# Side-chain substitutions in a minibinder against an NTP transferase domain protein

The target, an NTP transferase domain-containing protein from an Omnitrophica bacterium: MSKIIGAILCGGEGRTAGCHKAGLVQPNGLTIIENIYNAIDTFCQETVLVGHAQDVPDSLGHLKNVPDNYSHCGPMGALEAILNSDLGDLYMIAPCQEYAADPRIYDLLLMHEKEAPLVVRQAGQTFPLLGLFPANLRTLATQHIAYDTLELNSFLQISGAGRLDLPLPATGGEPVPERSRNLNV

The starting design, a 68-residue minibinder: GDEEKWEFLLSLKKKIEDGKEEEMREILRSMSKKDLQEIMQVFAEYIKDELDDEAFKILYKAIIEAYQ

A model of the two together, with the target as the first chain:
Amino acid sequence: MSKIIGAILCGGEGRTAGCHKAGLVQPNGLTIIENIYNAIDTFCQETVLVGHAQDVPDSLGHLKNVPDNYSHCGPMGALEAILNSDLGDLYMIAPCQEYAADPRIYDLLLMHEKEAPLVVRQAGQTFPLLGLFPANLRTLATQHIAYDTLELNSFLQISGAGRLDLPLPATGGEPVPERSRNLNV
Amino acid sequence: GDEEKWEFLLSLKKKIEDGKEEEMREILRSMSKKDLQEIMQVFAEYIKDELDDEAFKILYKAIIEAYQ
């Protein structure tokens, strides 16, 4: 049986814009990061935060935090850190974004765990930080950074990551991320 | 990944060290995406304390470029 670790990417040095929003309160009265935690945690043996976790509400203050191993590497640095954490066999990864707060995403990813690595696709849009990643990618992630290749898309290509198509959007509309937001360094 | 693919990767590294980088790139361009992915997985498995080797860095980036 695979040990599945949930990992919410909270940023670090060279932050993503999504991580600055972690403490923003949503219509249901919970923060973005609380909604993501509630969506992902029931599918995992443990859920941890990755990066420099600022604006984390007190309700999540007890979660382990996995810091990035390399400064200024953006989201690729967070992915490298969790893959090298030695916490589990599979990593269920979510960016700190509103669209990651749907438990059906993680249920579907878990149903296809034998096909990992997987990232989510919806309406033709790939979500490179929303997926299921096996621990055996840890060396490739470190190599990617060590060789000054911080692009997530090239990492997905080389790792053989598949795309898992979502059949329905999240409640309240389509979760299409803002294309002008750049998740790289 | 197996030992044959690692020996192939070492042969490409030697071409870079011998100043035959374009020969190396031409070989990579002739390979299928599946084959490129397989040699990259062997690369990740077999490389150890040589992450700061310039010829390996050039090779890694060339494989990514050829995959596109």

The site lay on two helical stretches of the target, around L140–Y147 and S154–S159, and the loop between them. It combined greasy L140 and I158 with polar Q143, H144 and T149, aromatic Y147 and acidic D148. The binder met it with its third and fourth helices.

All structures and effects on binding here were computed, not measured. Each variant was built from the incumbent, the best design so far, and compared with it.

1. F56->H/Y67->W changed the binder's fourth helix. F56 had grazed target Y147, while Y67 had packed against target Q157 and I158 and hydrogen-bonded to the Q157 backbone. The variant's predicted affinity was about the same as the incumbent's, and the starting design stayed. H56 settled against Y147, and W67 kept the packing without the hydrogen bond. Either both substitutions mattered little, or a gain offset a loss.

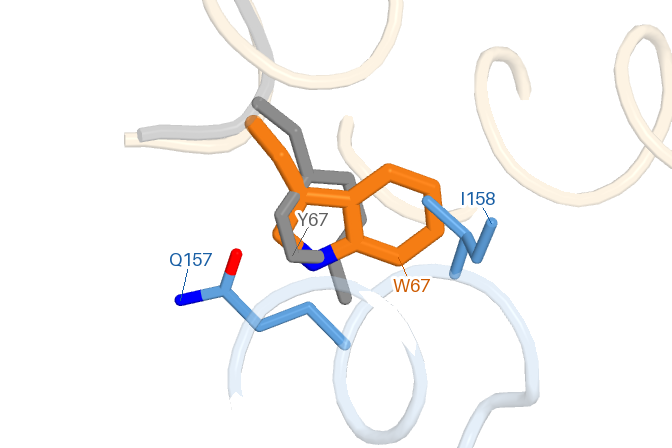
Y67->W beside target Q157 and I158, with the old side chain gray, the new one orange and target residues blue. In every panel, a dashed line is a polar contact in that particular model; some don't hold up in repeat predictions, and the text doesn't count them.

2. Y60->M replaced a fourth-helix tyrosine that lay against target Q143, H144 and Y147 and hydrogen-bonded to H144. Predicted affinity decreased sharply, and the variant could not be placed on the target with confidence. Methionine has neither a flat ring nor a strong hydrogen-bonding group, and this partly polar patch may have needed both.

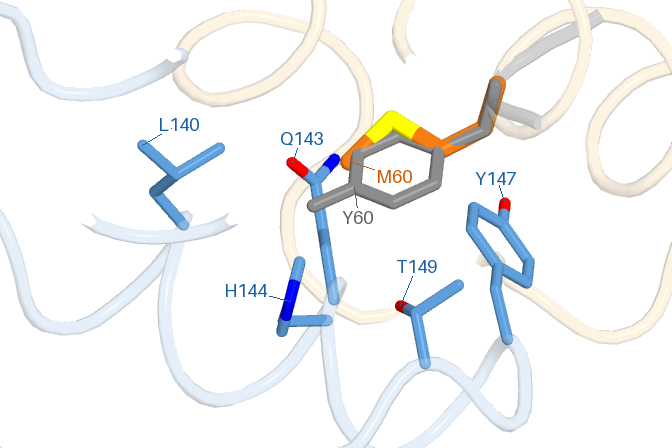
Y60->M, laid onto the earlier design's pose, with target L140, Q143, H144, Y147 and T149.

3. A44->Y put a large ring in the third helix, where alanine had touched target L140. The variant was predicted to lose much of its affinity, and no reliable binding geometry emerged. An alanine that reaches the target usually marks a close approach, so tyrosine probably did not fit.

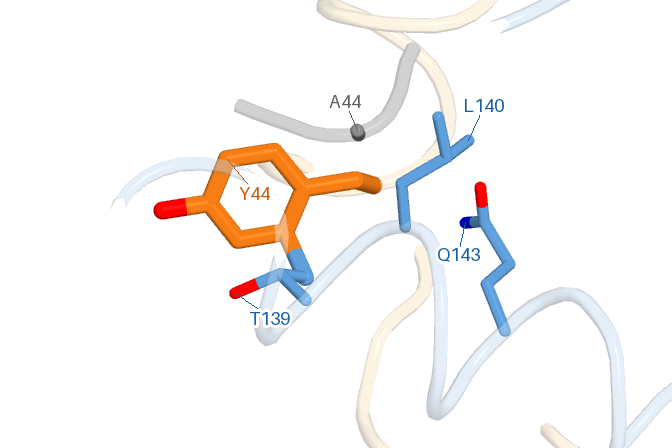
A44->Y with target T139, L140 and Q143.

4. M40->L/Y60->F altered the third-helix methionine resting on target L140 and I158, and removed the hydroxyl from the tyrosine bonded to target H144. According to the prediction, the pair made the binder far worse at holding the target. Its placement was uncertain. Leucine's shorter, branched shape or phenylalanine's lack of a polar group could each have been responsible.

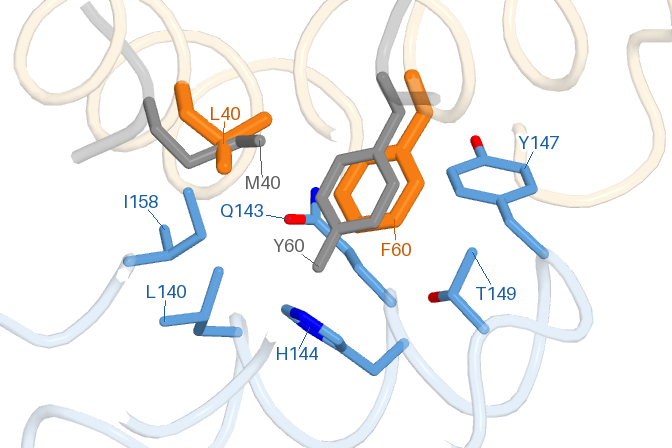
M40->L/Y60->F with target L140, Q143, H144, Y147, T149 and I158.

5. K61->D reversed the charge of a fourth-helix residue that had leaned on target T149. The variant's computed affinity was lower than the incumbent's, and it had no dependable pose. Aspartate lacks lysine's long aliphatic stem, and its negative charge may have been unwelcome near target D148.

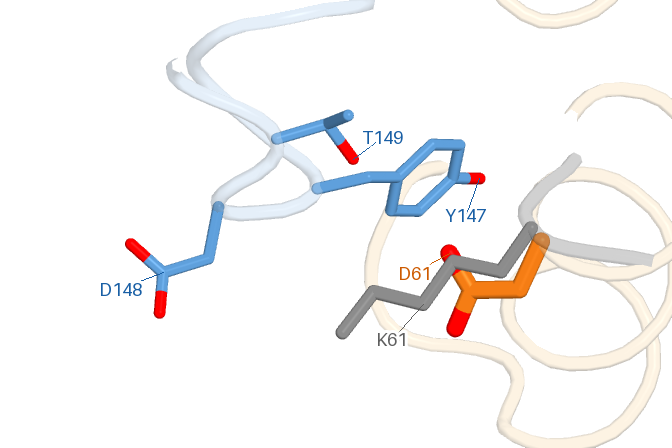
K61->D with target Y147, D148 and T149.

6. A44->H tried a smaller, more polar ring in place of the alanine touching target L140. Predicted affinity decreased, though less than with tyrosine, and again the complex was poorly defined. Both results suggested that space was tight here.

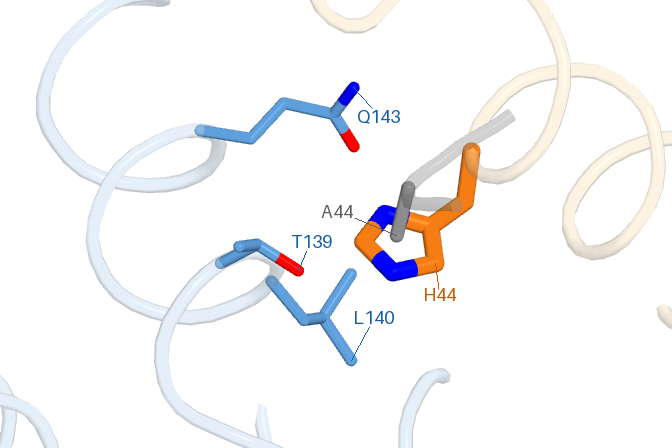
A44->H with target T139, L140 and Q143.

7. Y60->Q offered a flexible amide in place of the ring lying against target Q143, H144 and Y147. The variant was predicted to lose a great deal of affinity and found no convincing position on the target. Glutamine can donate and accept hydrogen bonds, so polarity alone was apparently not enough.

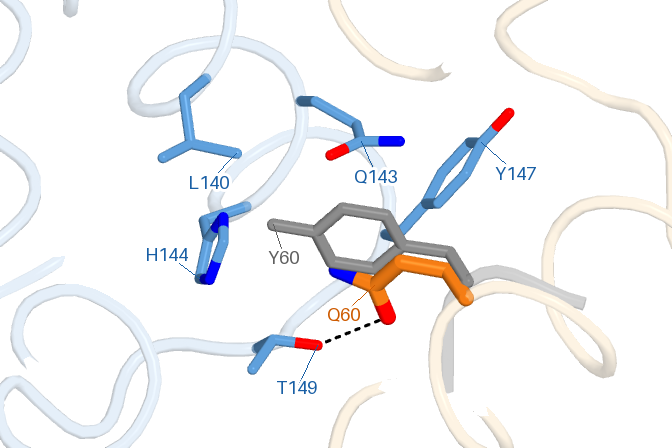
Y60->Q with target L140, Q143, H144, Y147 and T149.

8. I64->T shrank a fourth-helix residue that had packed against target T149 and I158. The prediction had the binder worse at holding the target, with its orientation unresolved. Threonine keeps isoleucine's branching but is smaller and polar, which probably made it a poorer cover for I158.

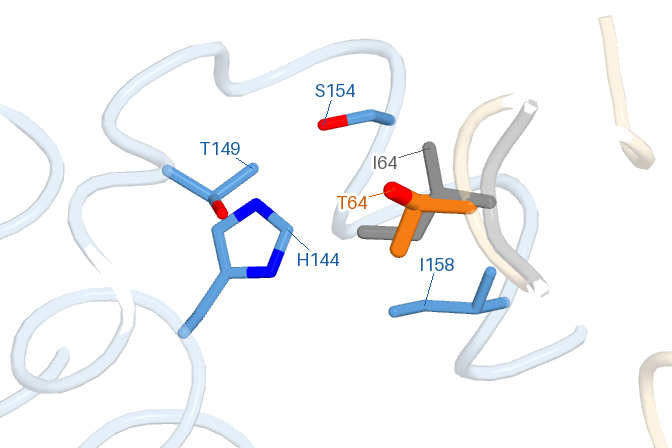
I64->T with target H144, T149, S154 and I158.

9. Y60->H put a compact polar ring where tyrosine had contacted target Q143, H144 and Y147. The variant's predicted affinity was far higher, and it became the incumbent. H60 kept that packing, added target T149, and hydrogen-bonded to Q143 and T149 instead of H144. Elsewhere, binder Q37 reached target I158, binder I47 met target Y147, and binder A44 formed a backbone hydrogen bond with target T139, although binder K57 lost its salt bridge to D148. Histidine offered the ring that methionine and glutamine lacked, and being shorter than tyrosine may have let the third helix settle closer.

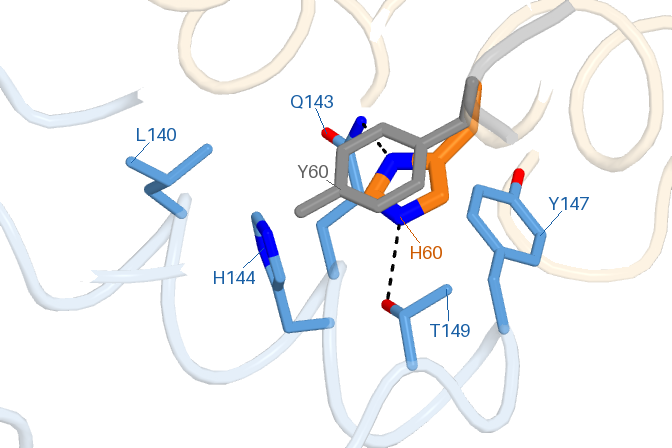
Y60->H with target L140, Q143, H144, Y147 and T149.

10. L51->T changed the loop between the binder's third and fourth helices. In the new incumbent, L51 had packed against target Q143, A146 and Y147, with a backbone hydrogen bond to Y147. Predicted affinity decreased steeply. T51 only brushed Y147, and despite new contacts elsewhere, binder I47 lost Y147 and binder H60 stopped packing on T149. Leucine's reach and hydrophobic bulk probably helped seat the surrounding interface.

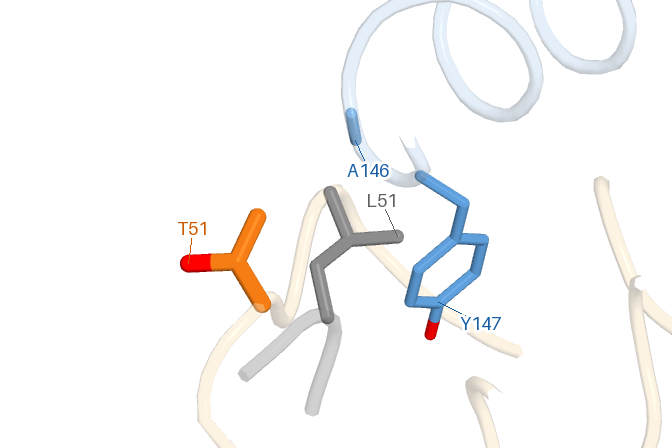
L51->T, with the old binder laid onto the new pose, beside target A146 and Y147.

11. I47->A trimmed a third-helix side chain that had rested on target Y147. The variant was predicted to lose affinity. A47 scarcely reached Q143 or Y147, and binder L51 lost both its packing and its hydrogen bond with Y147. New backbone hydrogen bonds nearby apparently did not compensate, which suggested that I47 and L51 gripped the target's ring together.

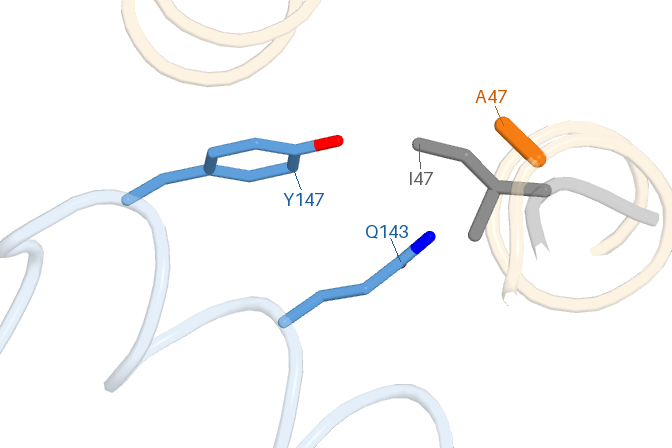
I47->A with target Q143 and Y147.

12. M40->I/H60->F changed the methionine on target L140 and I158, along with the histidine hydrogen-bonded to target Q143 and T149. According to the prediction, the binder became much worse at holding the target. I40 kept I158 but lost L140. F60 packed against L140, Q143, H144 and Y147, but its ring could not make histidine's hydrogen bonds. Either loss could have contributed.

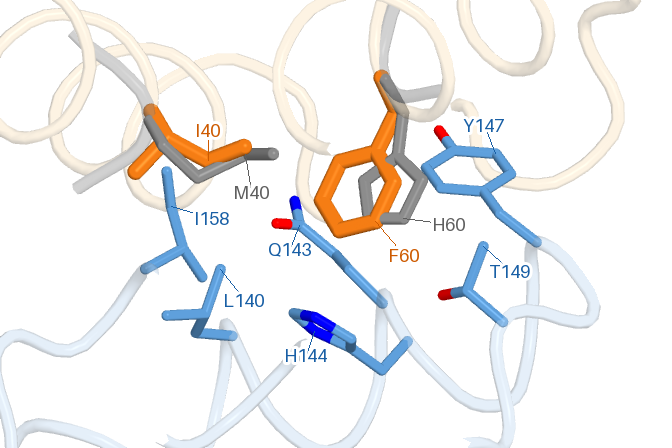
M40->I/H60->F with target L140, Q143, H144, Y147, T149 and I158.

13. F43->M/D53->N changed two peripheral residues: F43 in the third helix had skimmed target Q143, and D53 in the loop had skimmed target Y147. The variant's computed affinity was far higher, and it became the incumbent, carrying H60 with it. The new side chains remained just as marginal, so their own contacts did not explain the gain. Elsewhere, binder Q41 hydrogen-bonded to the target's S159 backbone, and binder I47 and K48 packed on target Q143 and T139 respectively, while the A44–T139 hydrogen bond and binder I64's contact with H144 disappeared. The helices may have shifted subtly, but neither substitution could be credited alone.

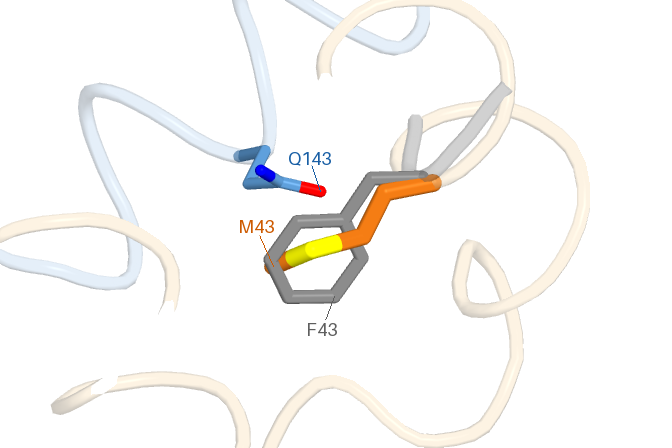
F43->M with target Q143.

14. M40->L/Y67->T replaced the methionine against target L140 and I158 and the tyrosine against target Q157 and I158. Predicted affinity decreased greatly. L40 retained both partners, while T67 touched I158 and made a backbone hydrogen bond with Q157 but no longer packed against it. The contacts just gained by binder Q41, I47 and K48 vanished. Losing the large ring was a plausible cause, although M40->L had also appeared in an earlier weakened variant.

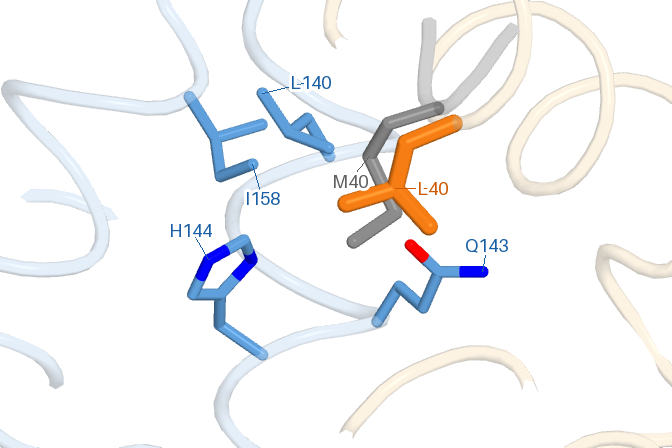
M40->L with target L140, Q143, H144 and I158.

15. Q41->F/D52->K replaced a third-helix glutamine hydrogen-bonded to the backbone of target I158 and S159, and a loop aspartate with no lasting target contact. The variant was predicted to lose affinity. F41 packed against target L137, L140 and S159, K52 made no persistent contact, and binder Q37 lost its bond to Q157 and its packing on I158 while gaining a bond to the I158 backbone. Exposed backbone probably suited an amide better than a phenyl ring, though the charge reversal may also have mattered.

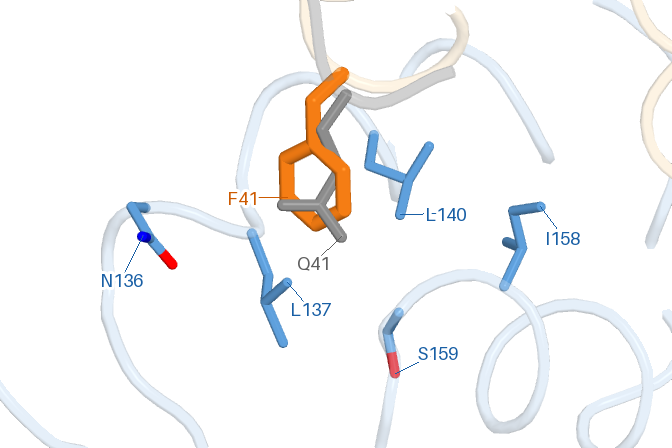
Q41->F with target N136, L137, L140, I158 and S159.

The best design overall came from variant 13 and carried F43->M/D53->N/Y60->H. It had a confidently modelled interface and far higher predicted affinity than the start.

Its sequence: GDEEKWEFLLSLKKKIEDGKEEEMREILRSMSKKDLQEIMQVMAEYIKDELDNEAFKILHKAIIEAYQ

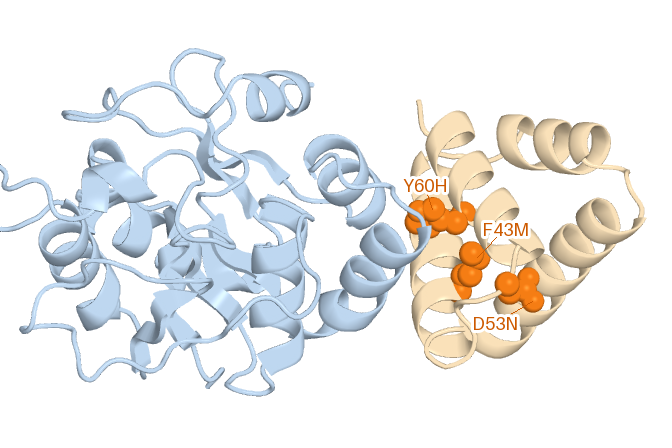
The final complex, with the target pale blue, the binder pale orange and side chains that differ from the start as orange spheres.

The predictions favored a compact, polar ring at binder position 60, where histidine packed among target Q143, H144 and Y147 and hydrogen-bonded to Q143 and T149. Around it they favored substantial hydrophobic side chains: I47 and L51 on target Y147, and I64 on target T149. Position 44, facing target L140, did best as a small alanine, and position 61 preferred lysine to aspartate.

Evidence for the rest came from paired substitutions and was less certain. It favored methionine at 40 over target L140 and I158, glutamine at 41 against the target's backbone, a large aromatic at 67 beside target Q157 and I158, and M43 together with N53 at the rim.

The predictions argued against rings at 44, flexible chains at 60, smaller residues at 47, 51 or 64, and aspartate at 61 near target D148. Phenylalanine at 41 or 60, which traded hydrogen bonds for hydrophobic contact, appeared only in variants predicted to bind more weakly.